Q: The target is agmatinase from Clostridia: MSYPLIRAAYRHYPDLAVLHFDAHADLREDYLGERFSHATVMRLVAEEIGPDRLYQFGIRSGTWGEFAYGQEETNFFMDVITPPLAKLVPELVRRPLYVTIDIDVVDPAFAPGTGTPEPGGCPPGEIFKAIQILQGANVVAFDLVEVCPAYDQSDITAILAAKILREAILAWGGKNDQA

The starting design is a 94-residue minibinder: MRREERRRFLRRRLLERLADVLRDIEEPPDPLIVRLALGDDDDDDDVVEVHFHGGRVTVYFGPEIDDDFAEAFRRRVGSRPRVTFRDFDEDFFR

Co-folded model of the target and the binder:
């Protein structure tokens, strides 16, 4: 669950924005009576940092209440990723960013190794384009979540996950401390 | 291979791919925090967190990562200057 690391980043960077790439909105107030779960994490984030600092891309699954909250309160982009991201760059480059990538944002035909696959996702190339769109932004932390090797086939999700990590590490982070 | 043994094998293989990424980085960023969280059909989450800070790369293993995994990961990263390995505790954000 990404919430503890996002909260830690927010405490260090009070102007933090969170970029959420996911098939699922994750905006429930609770899930099965629990406030802290995979399904509530972005609601907790929105409440902590302010919902206008949460940017959600690739969303295609959620309850009516989650969609209503996201569409009214967050920067909520259903079924799309790189077009809205590219338009937001001038705004986003002014802030420290936390990026959270749920592997299920990618269509299960390319990333079957996840617990809750949602058809109608993006091809992997769109995630790599999103990484490049954010090159030069102040990404202070990122995570890759929901990679489930047990559900994978022929390592295709594992190979994709490793490439996402490599490309993001190469594209993001500070450069002033390099010797 | 039993189902649990197969799950552990597949988790290890994914972590080895992360180790390969870290081994092959020539000019690491600084600062940056990277976290990989593996989900399965049970509640066991394997977490690896990598901190690029102060000219160093520190790899933290979550509590579900057993010592054999951590040792295999260290061996696969190899001898790199300024790469260290620690048990998961507070990072510089926490």
């Amino acid at each position: 669950m990404s919430y503890p690391l996002i909260r830690a980043a927010y405490r260090h960077y009070p102007d933090l924005a969170v970029l959420h790439f996911d098939a699922h909105a994750d905006l429930r107030e609770d899930y099965l009576g629990e406030r802290f779960s995979h399904a509530t994490v972005m609601r907790l984030v929105a409440e902590e940092i302010g919902p206008d600092r949460l940017y959600q891309f690739g969303i295609r699954s959620g309850t009516w209440g989650e969609f209503a909250y996201g569409q009214e309160e967050t920067n909520f982009f259903m079924d799309v990723i790189t077009p809205p991201l590219a338009k937001l760059v001038p705004e986003l480059v002014r802030r420290p960013l936390y990026v959270t990538i749920d592997i299920d944002v990618v269509d299960p035909a390319f990333a079957p190794g996840t617990g809750t696959p949602e058809p109608g996702g993006c091809p992997p190339g769109e995630i790599f384009k999103a990484i490049q769109i954010l090159q030069g932004a102040n990404v202070v932390a990122f995570d890759l979540v929901e990679v489930c090797p047990a559900y994978d086939q022929s390592d295709i999700t594992a190979i994709l996950a490793a490439k996402i990590l490599r490309e993001a590490i190469l594209a993001w982070g500070g450069k002033n401390d390099q010797a | 291979m039993r189902r649990e043994e197969r799950r552990r094998f597949l988790r290890r293989r994914l972590l080895e791919r992360l180790a390969d990424v870290l081994r092959d980085i020539e000019e690491p960023p600084d600062p940056l925090i990277v976290r990989l969280a593996l989900g399965d059909d049970d509640d066991d989450d394997d977490v690896v967190e990598v901190h690029f800070h102060g000219g160093r790369v520190t790899v933290y293993f979550g509590p579900e990562i057993d010592d054999d995994f951590a040792e295999a990961f260290r061996r696969r990263v190899g001898s790199r200057p300024r790469v260290t390995f620690r048990d998961f505790d507070e990072d510089f954000f926490r």

Where do they meet?

A: The binder's first strand pairs with the target's backbone from Val140 to Glu146, while its first helix lies across target Pro149, Asp155 and the helix that follows. Every structure and effect described here is predicted; none is measured.

Q: Binder Arg6, in the first helix, grazes target Ala150; Glu49, in the second strand, grazes target Leu5; loop residue Asp91 has no lasting contact. True or false: R6Q, E49I and D91E weaken predicted binding.

A: True, it weakens. None of the new residues holds onto the target, and the contacts offer no clear explanation.

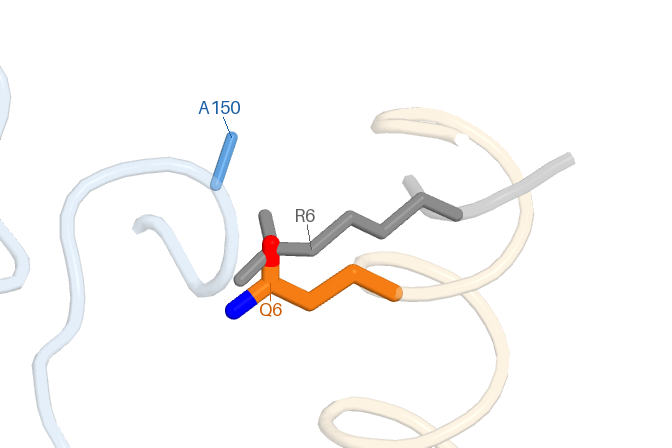
R6Q beside target Ala150, with the old side chain gray, the new one orange and the target blue. Throughout, dashed lines are the polar contacts of just the one model drawn; the discussion ignores those that don't recur across predictions.

Q: The binder's helical Leu14 rests on target Val147, Pro149 and Ala158, and Val21 on target Arg166. Further along, Ile25 meets target Ile169, and Pro31 hydrogen-bonds to target Gly174 through the backbone. Is the L14H, V21A, I25L, P31S variant better, worse or the same?

A: Worse, by prediction. His14 loses target Val147, Ala21 and Leu25 only skim their partners, and Ser31 disengages. Thinner hydrophobic packing is a likely cause.

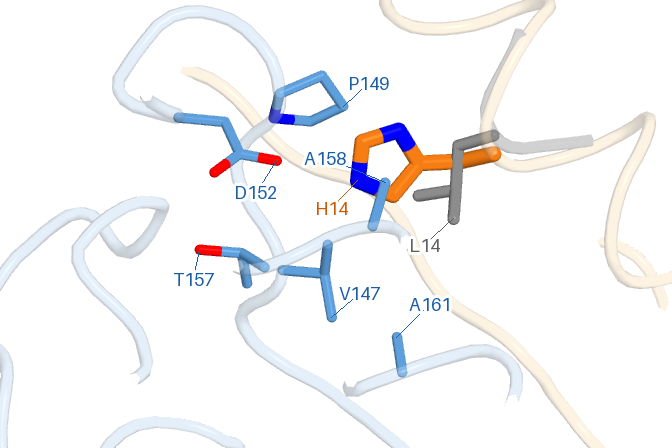
L14H among target Val147, Pro149 and Ala158.

Q: Binder Leu10 sits on target Pro149. In the binder's loops, Asp30 bonds to target Gly174, Asp41 brushes target Tyr151, and Phe93 covers target Ala8, Ala9, His12 and Tyr13. Does it bind better with L10K, D30P, D41G and F93N?

A: No, predicted binding is worse. Lys10 adds a hydrogen bond to target Asp152, but Pro30 loses the backbone bond and Asn93 leaves the patch the aromatic ring covered. Those losses may outweigh the gain.

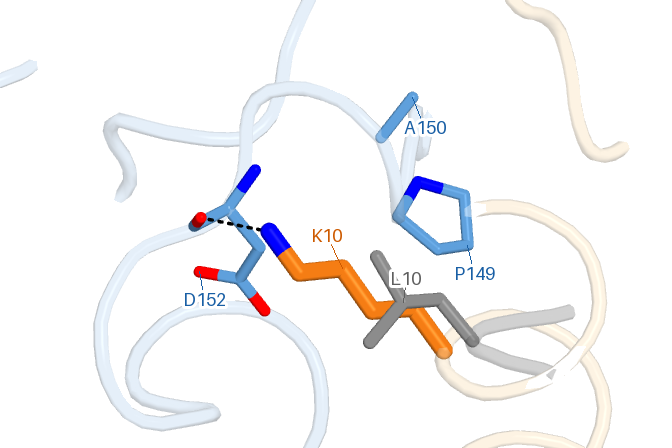
L10K near target Pro149, Ala150 and Asp152.

Q: Binder Arg7 skims target Ala150, Leu10 touches target Pro149, and Pro31 begins the strand beside target Gly174. Is the binder improved by R7E, L10K and P31N?

A: It appears so in the predictions, and this becomes the parent sequence. Glu7 settles against target Ala150, Lys10 keeps its packing while bonding to target Asp152's backbone, and Asn31 hydrogen-bonds to target Tyr13 and Gly173. The added polar contacts plausibly help, though no substitution can be credited alone.

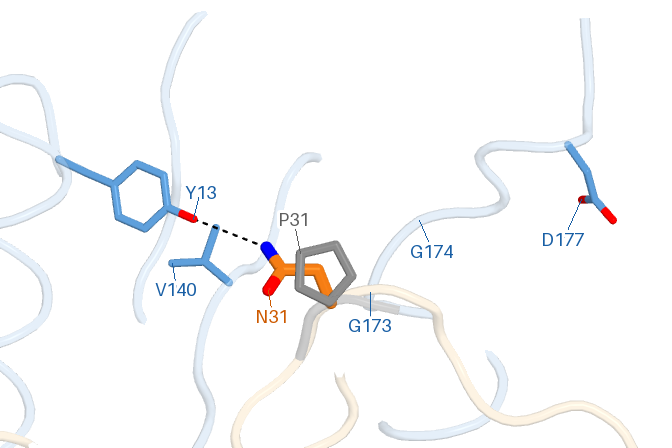
P31N with target Tyr13, Gly173 and Gly174.

Q: Binder Leu14 touches target Pro149 and Ala158. On the strand, Leu32 nestles among target Val139, Val140, Ala141, Ile169 and Trp172, and Ile33 meets target Leu5 and Ala141. Is L14R with L32I and I33T an upgrade?

A: No, a large predicted downgrade. Thr33 keeps the old contacts, but Ile32 shifts toward target Phe142 and Gly173. Arg14 bonds to target Val147's backbone, while binder Asn31 and Gly39 lose their hydrogen bonds. A charge on a nonpolar patch and altered branching may unsettle both ends of the strand.

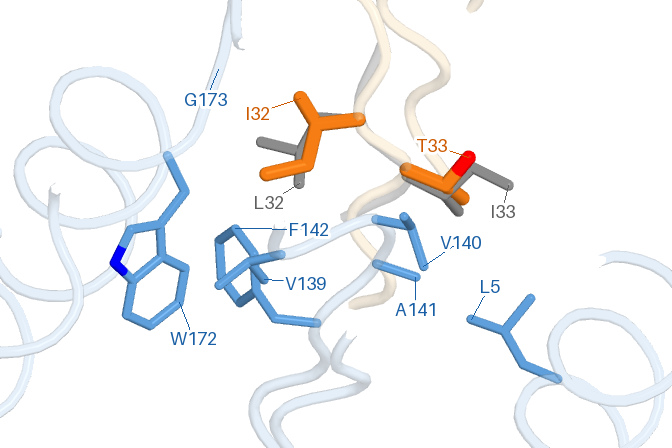
L32I and I33T among target Leu5, Val139, Phe142 and Trp172.

Q: Binder Arg11 grazes target Pro149. After the strand, Asp40 touches target Cys148 and hydrogen-bonds to target Tyr151, Asp41 brushes target His38 and Glu146, and Val47 has no regular partner. After R11K, D40P, D41G and V47A, does the binder attach better?

A: Yes, it is predicted to, and this is the new parent sequence. Lys11 rests on target Pro149, Pro40 lies against target Cys148 and Tyr151, and binder Arg35 gains a salt bridge to target Asp143. A rigid proline beside a flexible glycine may help the loop fit, although the four substitutions cannot be separated.

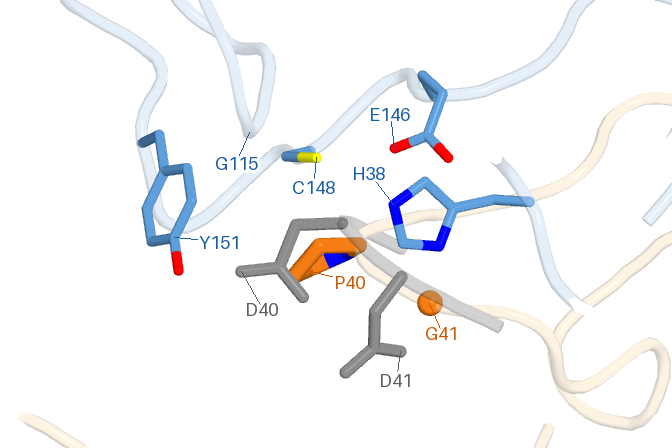
D40P and D41G near target His38, Glu146, Cys148 and Tyr151.

Q: Binder Arg2 and Pro63, in loops, and Asp68, in the second helix, lack lasting target contacts. True or false: R2T, P63A and D68E weaken binding.

A: False; predicted binding barely shifts, and the parent sequence stays. The replacements also stay off the target, which probably explains it.

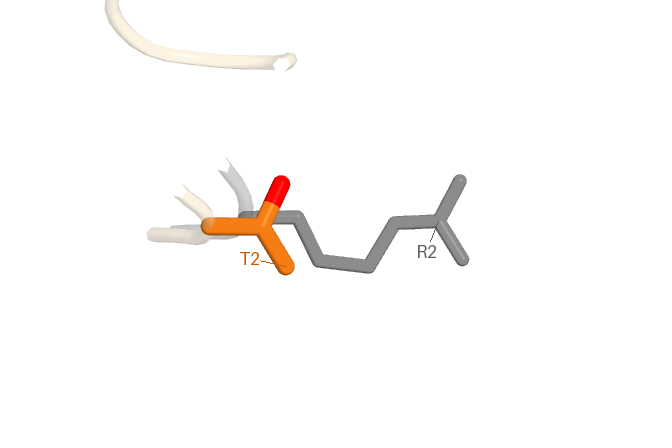
R2T, with no target residue close enough to show.

Q: Binder Lys10 contacts target Pro149 and Asp152, Asn31 bonds to target Tyr13 and Gly173, and Val34 touches target Phe142 and Ile169. Is the K10I, N31H, V34S variant better, worse or the same?

A: About the same in the predictions, so it is not kept. Ile10 retains packing, His31 keeps only the backbone bond, and Ser34 loses target Ile169. Binder Arg17 also loses its salt bridge. These interactions seem dispensable here, or are offset by new helix packing.

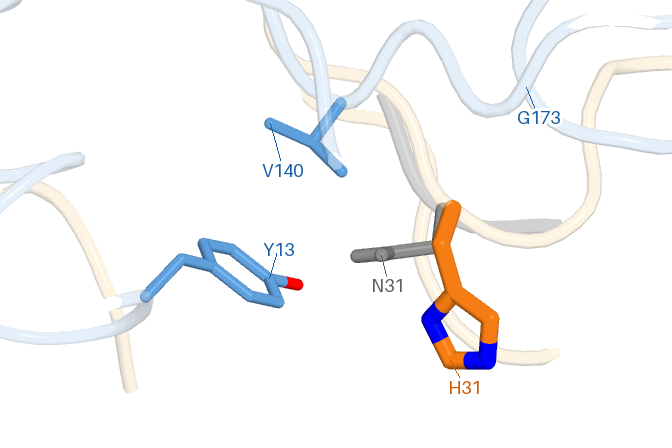
N31H beside target Tyr13, Val140 and Gly173.

Q: Binder Asp30 bonds to target Gly173 and Gly174, Leu32 occupies its hydrophobic pocket, and Ala37, on the strand, touches target Val145. Does it bind better with D30N, L32N and A37L?

A: No, modelled binding is worse. Asn30 loses target Gly174, Leu37 reaches target Met1, and Asn32 bonds to the backbone of target Val139 and Trp172. Those polar bonds probably cannot replace leucine's buried surface.

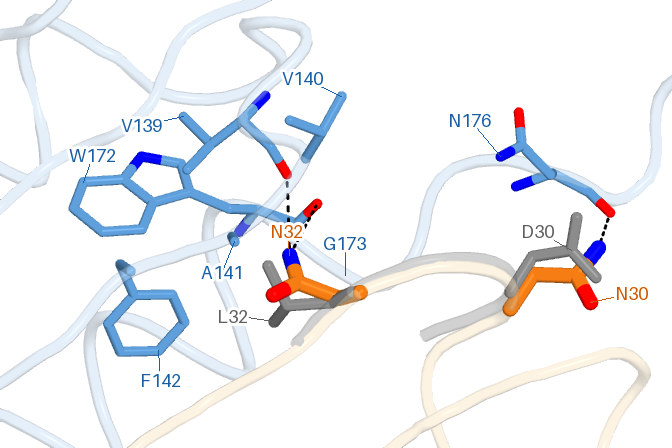
L32N and D30N near target Val139, Trp172, Gly173 and Asn176.

Q: The binder's helical Arg17 forms a salt bridge with target Asp155 and lies along target Ala158, Ile159 and Ala162. Its Ala37 and Gly39 pair with the target's backbone. Is it improved by R17N, A37M and G39H?

A: It appears not; predicted binding worsens. Met37 and His39 add contacts, but Asn17 keeps only target Ala162, and binder Ile33 and Arg35 lose some packing. Asparagine's shorter, uncharged side chain may be responsible, as may crowding along the strand.

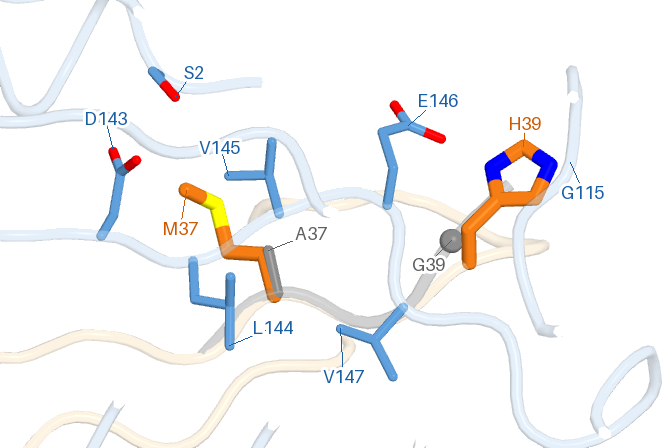
A37M and G39H along target Ser2 and Asp143 to Val147.

Q: Binder Arg13 pairs with target Asp155, Leu14 touches target Pro149 and Ala158, Val34 meets target Phe142 and Ile169, and Pro40 meets target Cys148 and Tyr151. Are R13H, L14S, V34M and P40L an upgrade?

A: No, a computed downgrade. Met34 adds target Leu165 and Leu40 keeps proline's partners, but His13 and Ser14 hardly reach theirs. The helix probably loses more than the strand gains.

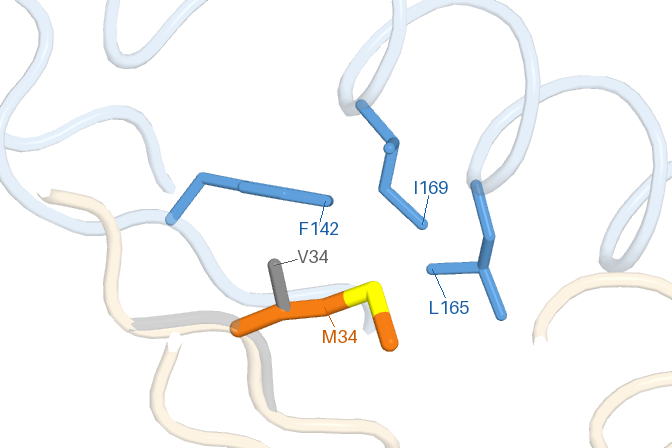
V34M against target Phe142, Leu165 and Ile169.

Q: Binder Arg13 and Val34 sit as before, Leu36 touches target Leu144, Val147 and Leu165, and loop residue Asp44 bonds to target Met1. After R13E, V34L, L36V and D44Q, does the binder attach better?

A: No, it is expected to attach less well. Glu13 puts a negative charge beside target Asp155, Val36 retains only target Leu165, and Gln44 loses the hydrogen bond. Leu34 keeps valine's partners. Repulsion and reduced packing are plausible causes.

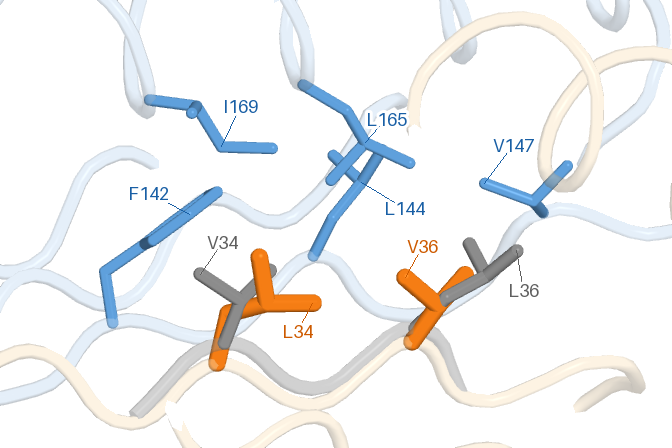
V34L and L36V among target Phe142, Leu144, Val147, Leu165 and Ile169.

Q: Binder Leu14 rests on target Pro149 and Ala158, Asp30 bonds to target Gly173 and Gly174, and Ala37 to target Leu144 and Glu146. True or false: L14V, D30E and A37F weaken binding.

A: True, as modelled. Val14 keeps both partners, but Glu30 loses target Gly174, and Phe37, spreading onto target Met1 and Asp143, loses its bond to target Glu146. The bulky ring may disturb strand pairing.

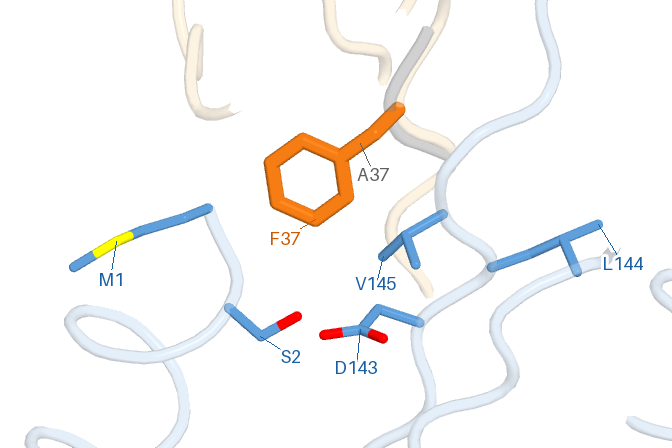
A37F near target Met1, Asp143 and Val145.

Q: Binder Lys11 touches target Pro149, Arg13 pairs with target Asp155, Asp30 bonds to target Gly173 and Gly174, and loop residue Asp42 contacts target Ser37 and His38. Is the K11F, R13H, D30Q, D42I variant better, worse or the same?

A: Worse, by prediction. Phe11 makes only glancing contact, Gln30 loses target Gly174, and Ile42 trades target His38 for Met1. His13 hydrogen-bonds to target Asp155, but both salt bridges there disappear, which likely contributes.

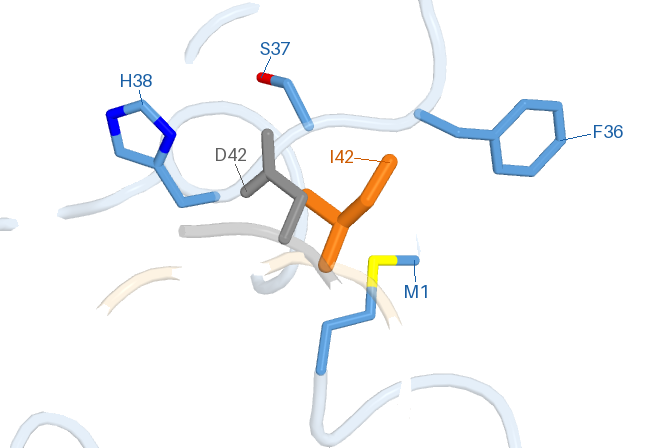
D42I near target Met1, Ser37 and His38.

Q: Binder Asp30 bonds to those same target glycines, Ala37 touches target Val145, and Phe93 rests on target Leu5 and Ala8. Does it bind better with D30P, A37I and F93N?

A: No, predicted binding is about the same. Pro30 lies against both glycines, Asn93 disengages, and Ile37 preserves both backbone bonds. Position 37 apparently tolerates some bulk, and binder Phe93 seems inessential in this parent sequence.

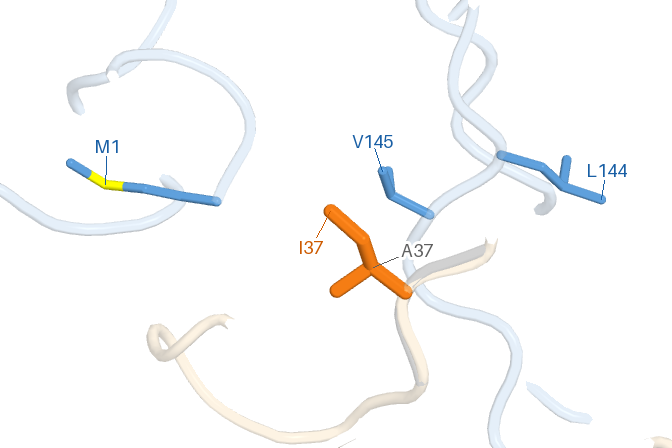
A37I beside target Met1, Leu144 and Val145.

Q: Which design comes out best?

A: The one carrying R7E, L10K, R11K, P31N, D40P, D41G and V47A, predicted to bind better than the start: MRREERERFKKRRLLERLADVLRDIEEPPDNLIVRLALGPGDDDDDAVEVHFHGGRVTVYFGPEIDDDFAEAFRRRVGSRPRVTFRDFDEDFFR

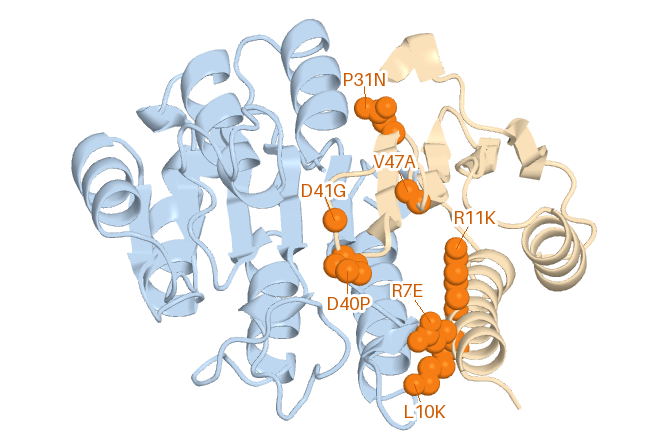
The final complex, with the target pale blue, the binder pale orange and side chains that differ from the start as orange spheres.

Q: What does this target want from a binder?

A: The predictions favor a binder strand at positions 31 to 37 with intact backbone pairing, leucines at 32 and 36 against hydrophobic surfaces, and Arg35 beside target Asp143. On the binder's helix, they favor Leu14 against target Pro149 and Ala158, with Arg13 and Arg17 facing target Asp155. Lysines at 10 and 11, Asn31 and a Pro40–Gly41 loop accompany the gains.

Since substitutions come in groups, each preference is an inference. The predictions argue against negative charge at binder position 13, polar or beta-branched replacements at 14 and 32, and side chains at 37 long enough to press on target Met1.